Client: The target is a DUF192 domain-containing protein from Methanobrevibacter.

Target sequence: MEIINRNNSKRIRLADSYFKRLKGLMFIKDIDYGLLIETSISSDIHTCFMRFPVDVYFIKDSLIFDKATLNPWSFYKPCKKADFVLEFKKDDFKIRKEDEISIIRNNQEYLKASRK

Starting minibinder: DDDDDDDADELAFLARIAREMARAMAAASEDDDDPDVRRKRAVARRMARFLLRFLRANFDDDDEETRRIVRLLRRVVRAR

Folding the sequences together gives this model.
């Protein structure tokens, strides 16, 4: 599974079960991939037991409507419930205003979103 | 490439979280004025409350390991 922004791409992993969402990136020393979370009831984010800061993007209706950079041991509630949350190690993958990202799974578009 | 979410594996991960939270709360300095210590304690208590709700909804109260995890998490919630 990959995310594409202009000429840049990065591998991502999908957290599509409750336990995968709970685990997130906890206790991991370092990563070279991003994490896409399919939210359920809540899109609130915690960084307990994270070992590095993260850039977090919140997506609803094909729109990245909120972004936060979080240090370990932080909590963040987005301004509205997101359907998807993207997490990257801080500064590893930049999504700027007016960018459009595409997430590809099995050579097919899984998700497309724009940041305004 | 084993993506199996076995209840035993989940409970072991929750037990690790509970133990690490309890250690973090016990290791806190006597000086509660440090902003970083206070922030970490507040986040830990919030996470512990969330996990307690999750355990009550998804795991059997009769299970001994579940009860152990609940006891550890309650200590985290009650700590200053």

Consultant: Every complex here is a model, and every binding outcome is a prediction drawn from those models.

Client: The first candidate makes the binder mutations D3L, V43F and M47Q. D3 has no steady contact, V43 meets target C48, W73 and S74, and M47 meets target H46. What happens?

Consultant: The set is predicted to be damaging, with no reliable pose. Phenylalanine may crowd its site, or glutamine may be too polar.

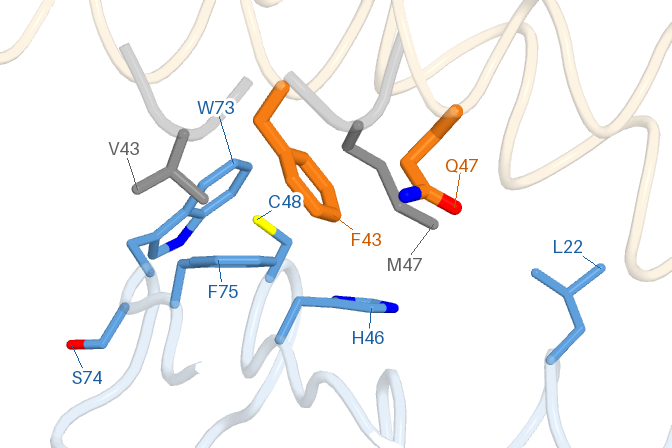
V43F and M47Q near target H46, C48 and W73, with old side chains gray, new ones orange and target residues blue. Each close-up shows one of several predicted models, with close polar atoms joined by dashes; a bond that most other predictions lack is treated as absent in the text.

Client: What about R16W and K40I? R16 lies on target F27, near the like-charged R51, and K40 on target W73.

Consultant: This pair is also predicted to be damaging. The binding geometry is uncertain, so contacts cannot explain why.

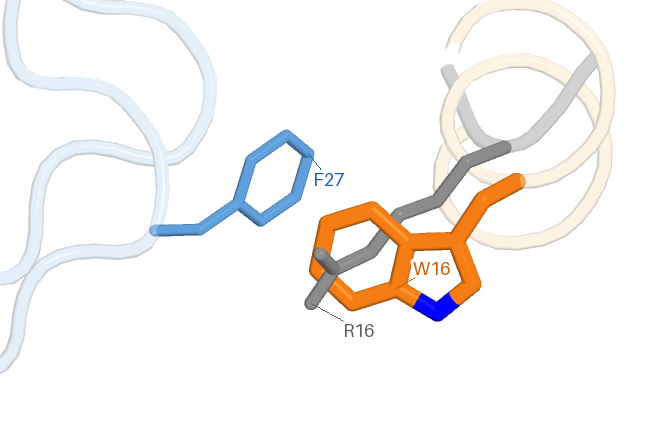
R16W beside target F27.

Client: And M47L with N58H? M47 touches target H46, while N58 has no steady partner.

Consultant: They are predicted to be advantageous and become the incumbent. Leucine reaches target C48 as well as H46, and histidine grazes target Y18. A branched hydrophobe may fill site 47 better, though either mutation could be responsible.

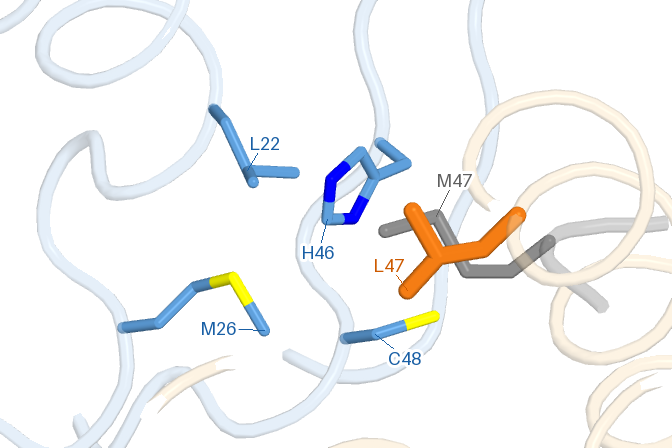
M47L among target L22, M26, H46 and C48.

Client: Next are L14M, M21F and L51G. Both leucines contact target L22, and M21 contacts target F49.

Consultant: The prediction is damaging, without a dependable pose. Glycine removes a packing side chain and tends to weaken helices, which may contribute.

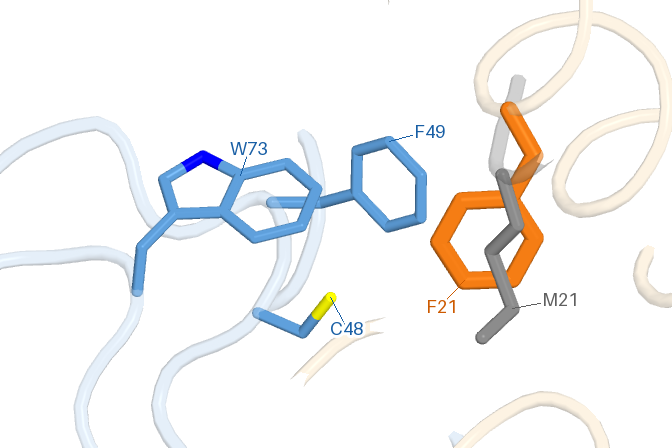
M21F near target C48, F49 and W73.

Client: How do E10D, M21I, R46K and F54M fare? The old residues meet target F19, F49, F75 and the Y18/L22 pair, respectively.

Consultant: Conservative as they look, together they are predicted to be damaging. No convincing complex emerges to single out a culprit.

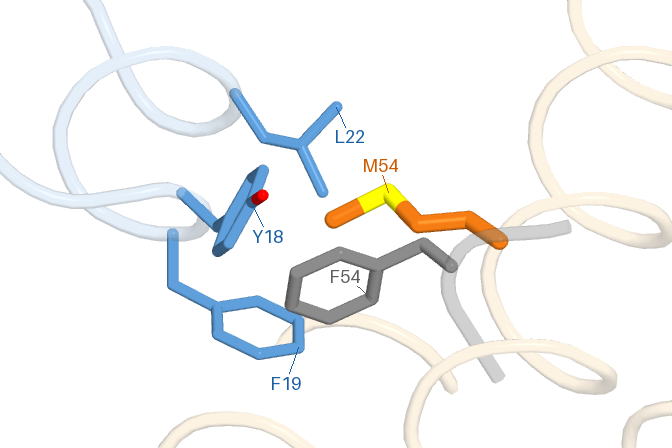
F54M beside target Y18, F19 and L22.

Client: Consider E10K, L14Y, R39I and F50W. E10 touches target F19, L14 touches target L22, and F50 brushes it. R39 hydrogen-bonds to the backbone of target W73.

Consultant: These are predicted to be damaging, and the binder's placement is unclear. Isoleucine's side chain cannot make that hydrogen bond, one possible cost among several.

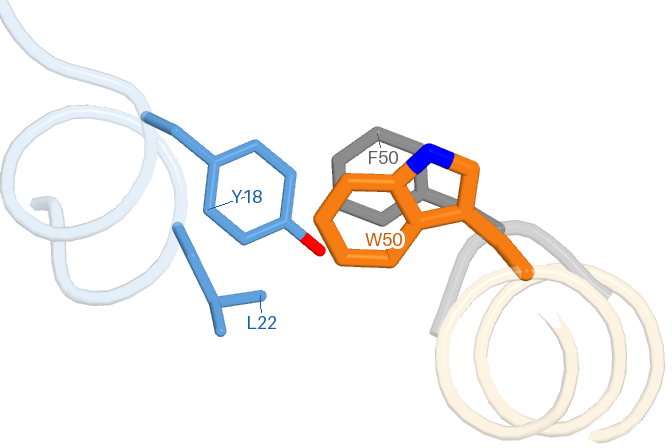
F50W near target Y18 and L22.

Client: What of E10Q and V43L? E10 rests on target F19, and V43 now on target C48, S74 and F75.

Consultant: Predicted to be advantageous, both join the incumbent. Glutamine keeps F19, leucine adds target W73, and binder D5 gains contact with F19 and a salt bridge to target K23. Leucine's extra reach plausibly suits this aromatic patch.

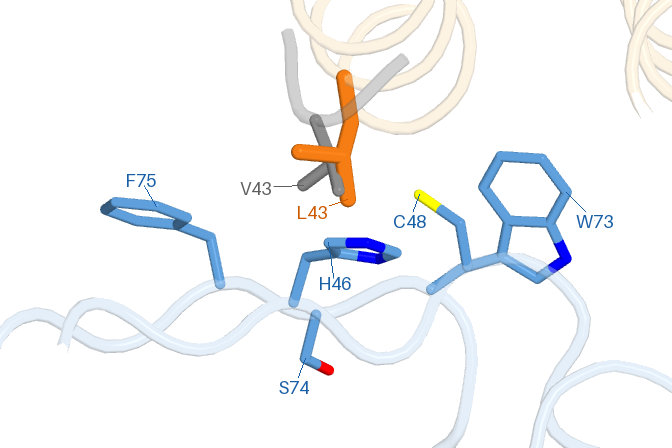
V43L against target C48, W73, S74 and F75.

Client: Then M21Y and L43Q? M21 meets target F49, and L43 spans target C48, W73, S74 and F75.

Consultant: The candidate is predicted to be severely damaging, with no trustworthy pose. A polar amide probably suits that greasy patch poorly, although tyrosine's bulk could also matter.

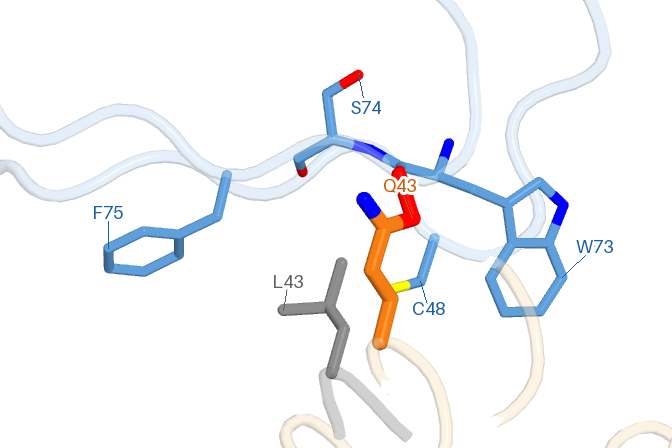
L43Q near target C48, W73, S74 and F75.

Client: Suppose we take F13V and R39Q. F13 covers target F19, K23, M26 and F27, and R39 bonds to the target's W73 backbone.

Consultant: That is predicted to be damaging. The pose is unresolved, but valine seems too small to cover the same surface, and glutamine may fall short of the backbone.

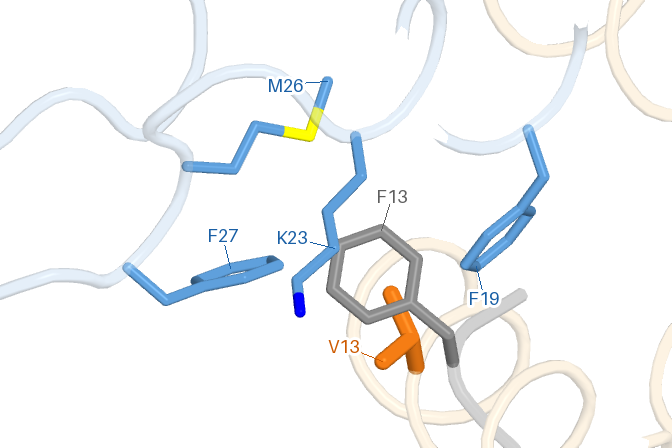
F13V near target F19, K23, M26 and F27.

Client: How about I17V and F50L? I17 sits on target M26 and F27, and F50 on target L22.

Consultant: They are predicted to be tolerated, with no real change, so the incumbent stays. Both smaller residues keep their partners, suggesting the extra bulk is dispensable.

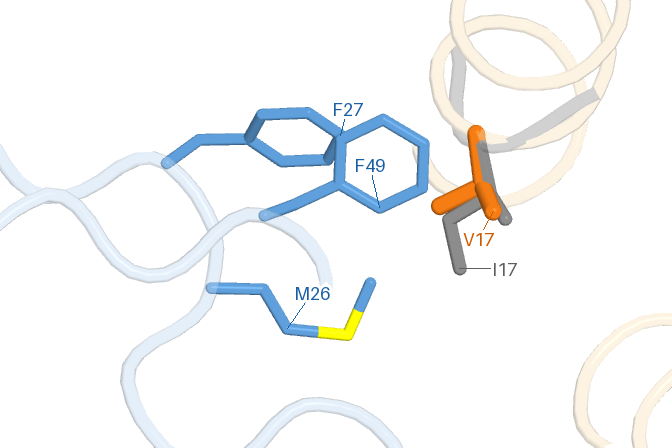
I17V beside target M26, F27 and F49.

Client: And Q10M with R16T, where Q10 touches target F19 and R16 lies on target F27, near R51?

Consultant: The pair is predicted to be damaging. Both contacts survive and the like-charge pairing disappears, but binder D5 loses target F19 and K23. Glutamine may help position that loop.

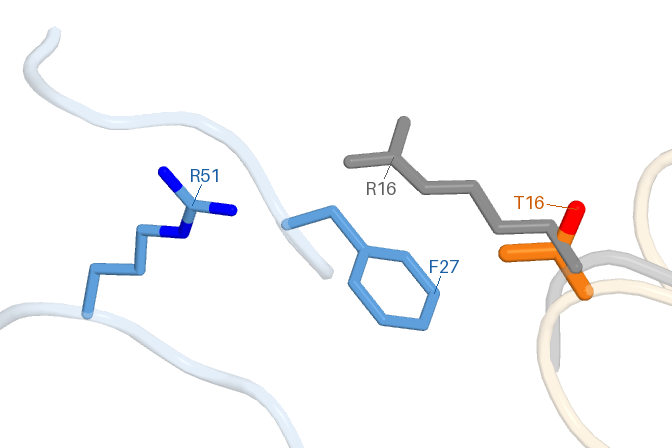
R16T near target F27 and R51.

Client: What about R16Y, M21S and A24M? R16 contacts target F27, M21 contacts target F49, and A24 has no steady partner.

Consultant: This trio is predicted to be advantageous and is carried forward. Tyrosine keeps F27 without repelling target R51, serine only skims F49, and methionine reaches target W73. That new packing may outweigh contacts lost by binder F13, L43 and L47.

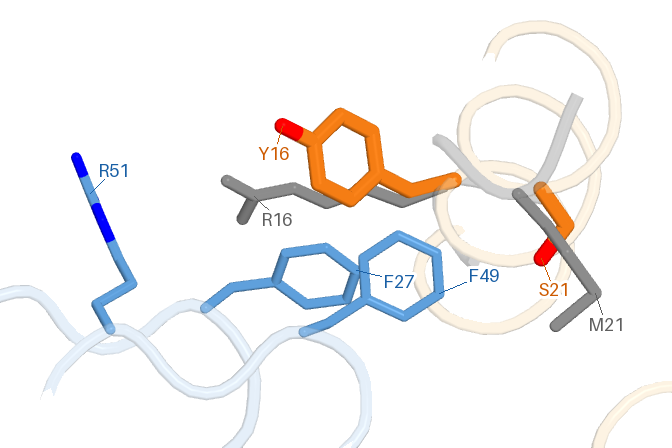
R16Y and M21S near target F27, F49 and R51.

Client: Next, R46Y and L51V. R46 now only brushes target F75, while L51 presses on target L22.

Consultant: The incumbent changes again, as these are predicted to be advantageous. Tyrosine settles against F75, plausibly a better partner for its ring. Valine eases off L22, which binder L14 picks up, and binder L43 and L47 regain target C48.

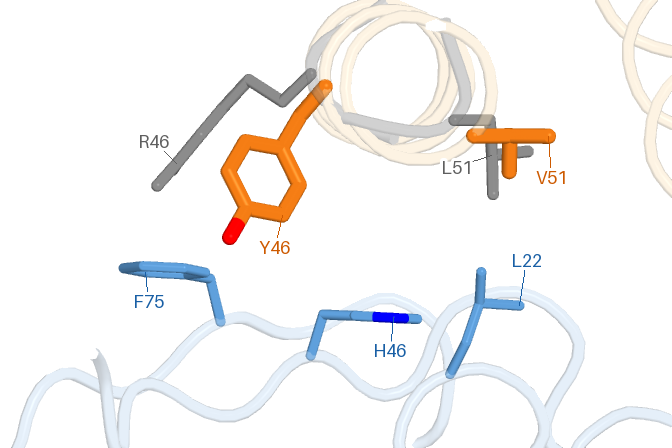
R46Y and L51V near target L22, H46 and F75.

Client: And Q10L with F13D? Both old residues touch target F19, and F13 also meets target K23 and F27.

Consultant: They are predicted to be heavily damaging. Both retain F19, and aspartate forms a salt bridge with K23, but it loses F27, while binder D5 and L14 lose their contacts. A charge pair apparently cannot make up for that packing.

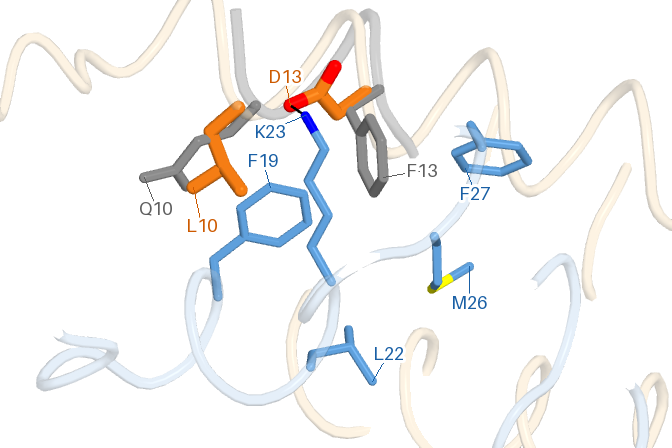
F13D and Q10L near target F19, K23 and F27.

Client: Consider Y16R, I17V, K40R and F50R. Y16 meets target F27, I17 target M26 and F27, K40 target W73, and F50 target Y18 and L22.

Consultant: All four enter the incumbent, since the set is predicted to be advantageous. Binder R16 and V17 keep F27, R40 keeps W73, and R50 only grazes its partners. Arginine may stack well on tryptophan, but with packing thinner and R16 again near target R51, the contacts do not explain the gain.

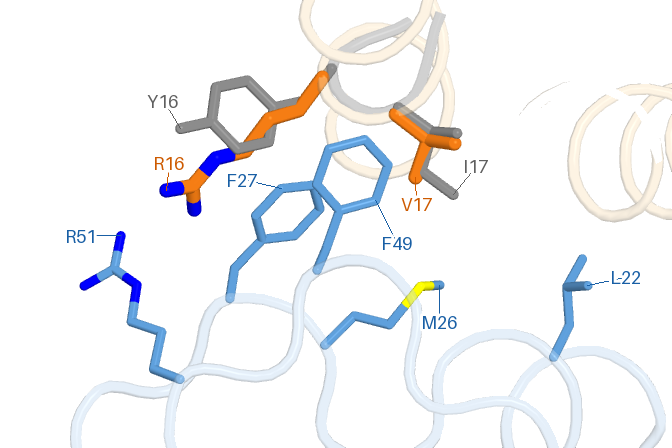
I17V and Y16R near target M26, F27 and R51.

Client: What about D5N and F54V? D5 touches target F19 and pairs with K23, and F54 covers target Y18, F19 and L22.

Consultant: They are predicted to be tolerated, with no net gain, and are not kept. The salt bridge goes and valine loses F19. Possibly in compensation, binder Q10 hydrogen-bonds to Y18 and binder L47 reaches target H46.

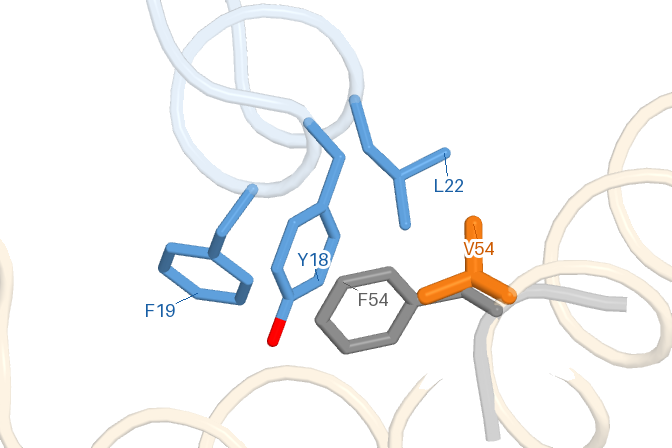
F54V, from the candidate with D5N, beside target Y18, F19 and L22.

Client: And F54V with E64P? F54 has those same partners, and E64, in the third helix, has no steady one.

Consultant: Again the mutations are predicted to be tolerated, leaving the incumbent in place. Valine holds target Y18 and L22, binder Q10 and L47 make the same gains, and proline stays off the interface. A ring at 54 seems optional.

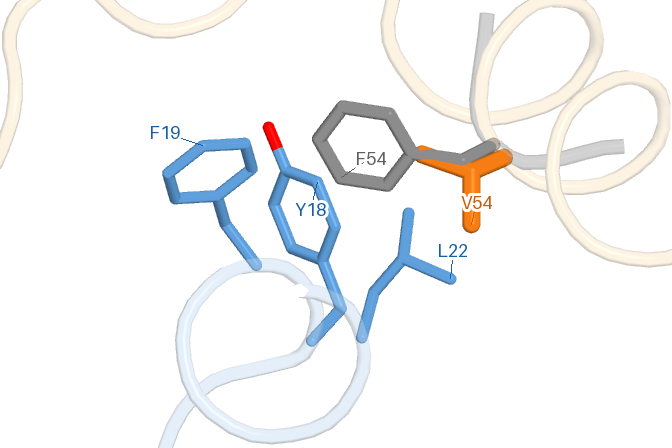
F54V, from the candidate with E64P, beside target Y18, F19 and L22.

Client: Which design is best overall?

Consultant: The one completed by Y16R, I17V, K40R and F50R. It is predicted to bind far better than the start, with a confidently modeled interface.

Its sequence: DDDDDDDADQLAFLARVARESARMMAAASEDDDDPDVRRRRALARYLARRVLRFLRAHFDDDDEETRRIVRLLRRVVRAR

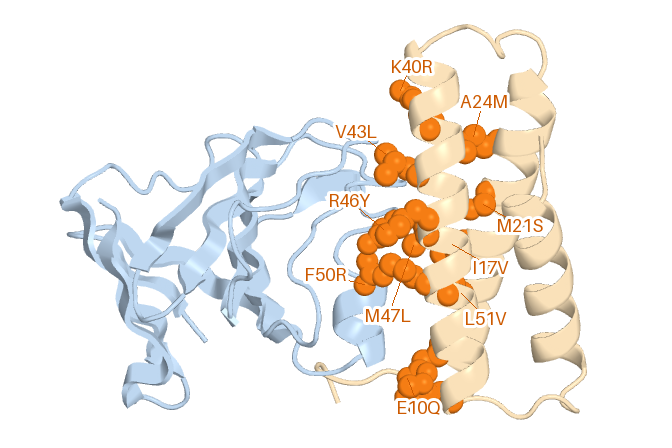
The final complex, with the target pale blue, the binder pale orange and side chains that differ from the start as orange spheres.

Client: What does this target want from a binder?

Consultant: The predictions favor two helices covering its exposed aromatic residues. On the first, they favor binder F13 across target F19, K23, M26 and F27, glutamine at 10, arginine or tyrosine at 16, a branched hydrophobe at 17, and small S21 alongside M24, which reaches target W73. Binder E20 lies across target F27 and F49.

On the second, they favor arginines at 39 and 40 by target W73, leucines at 43 and 47 around target C48, tyrosine at 46 on target F75, and valine at 51 and phenylalanine or valine at 54 by target L22. Binder loop residues D4 and D5 pair with target K20 and K23, though the D5 bridge looks dispensable.

The predictions disfavor candidates with a small or charged residue at 13, glutamine at 43 or 47, a ring at 21 or 43, or glycine at 51. Because the mutations come in groups, each individual preference remains an inference.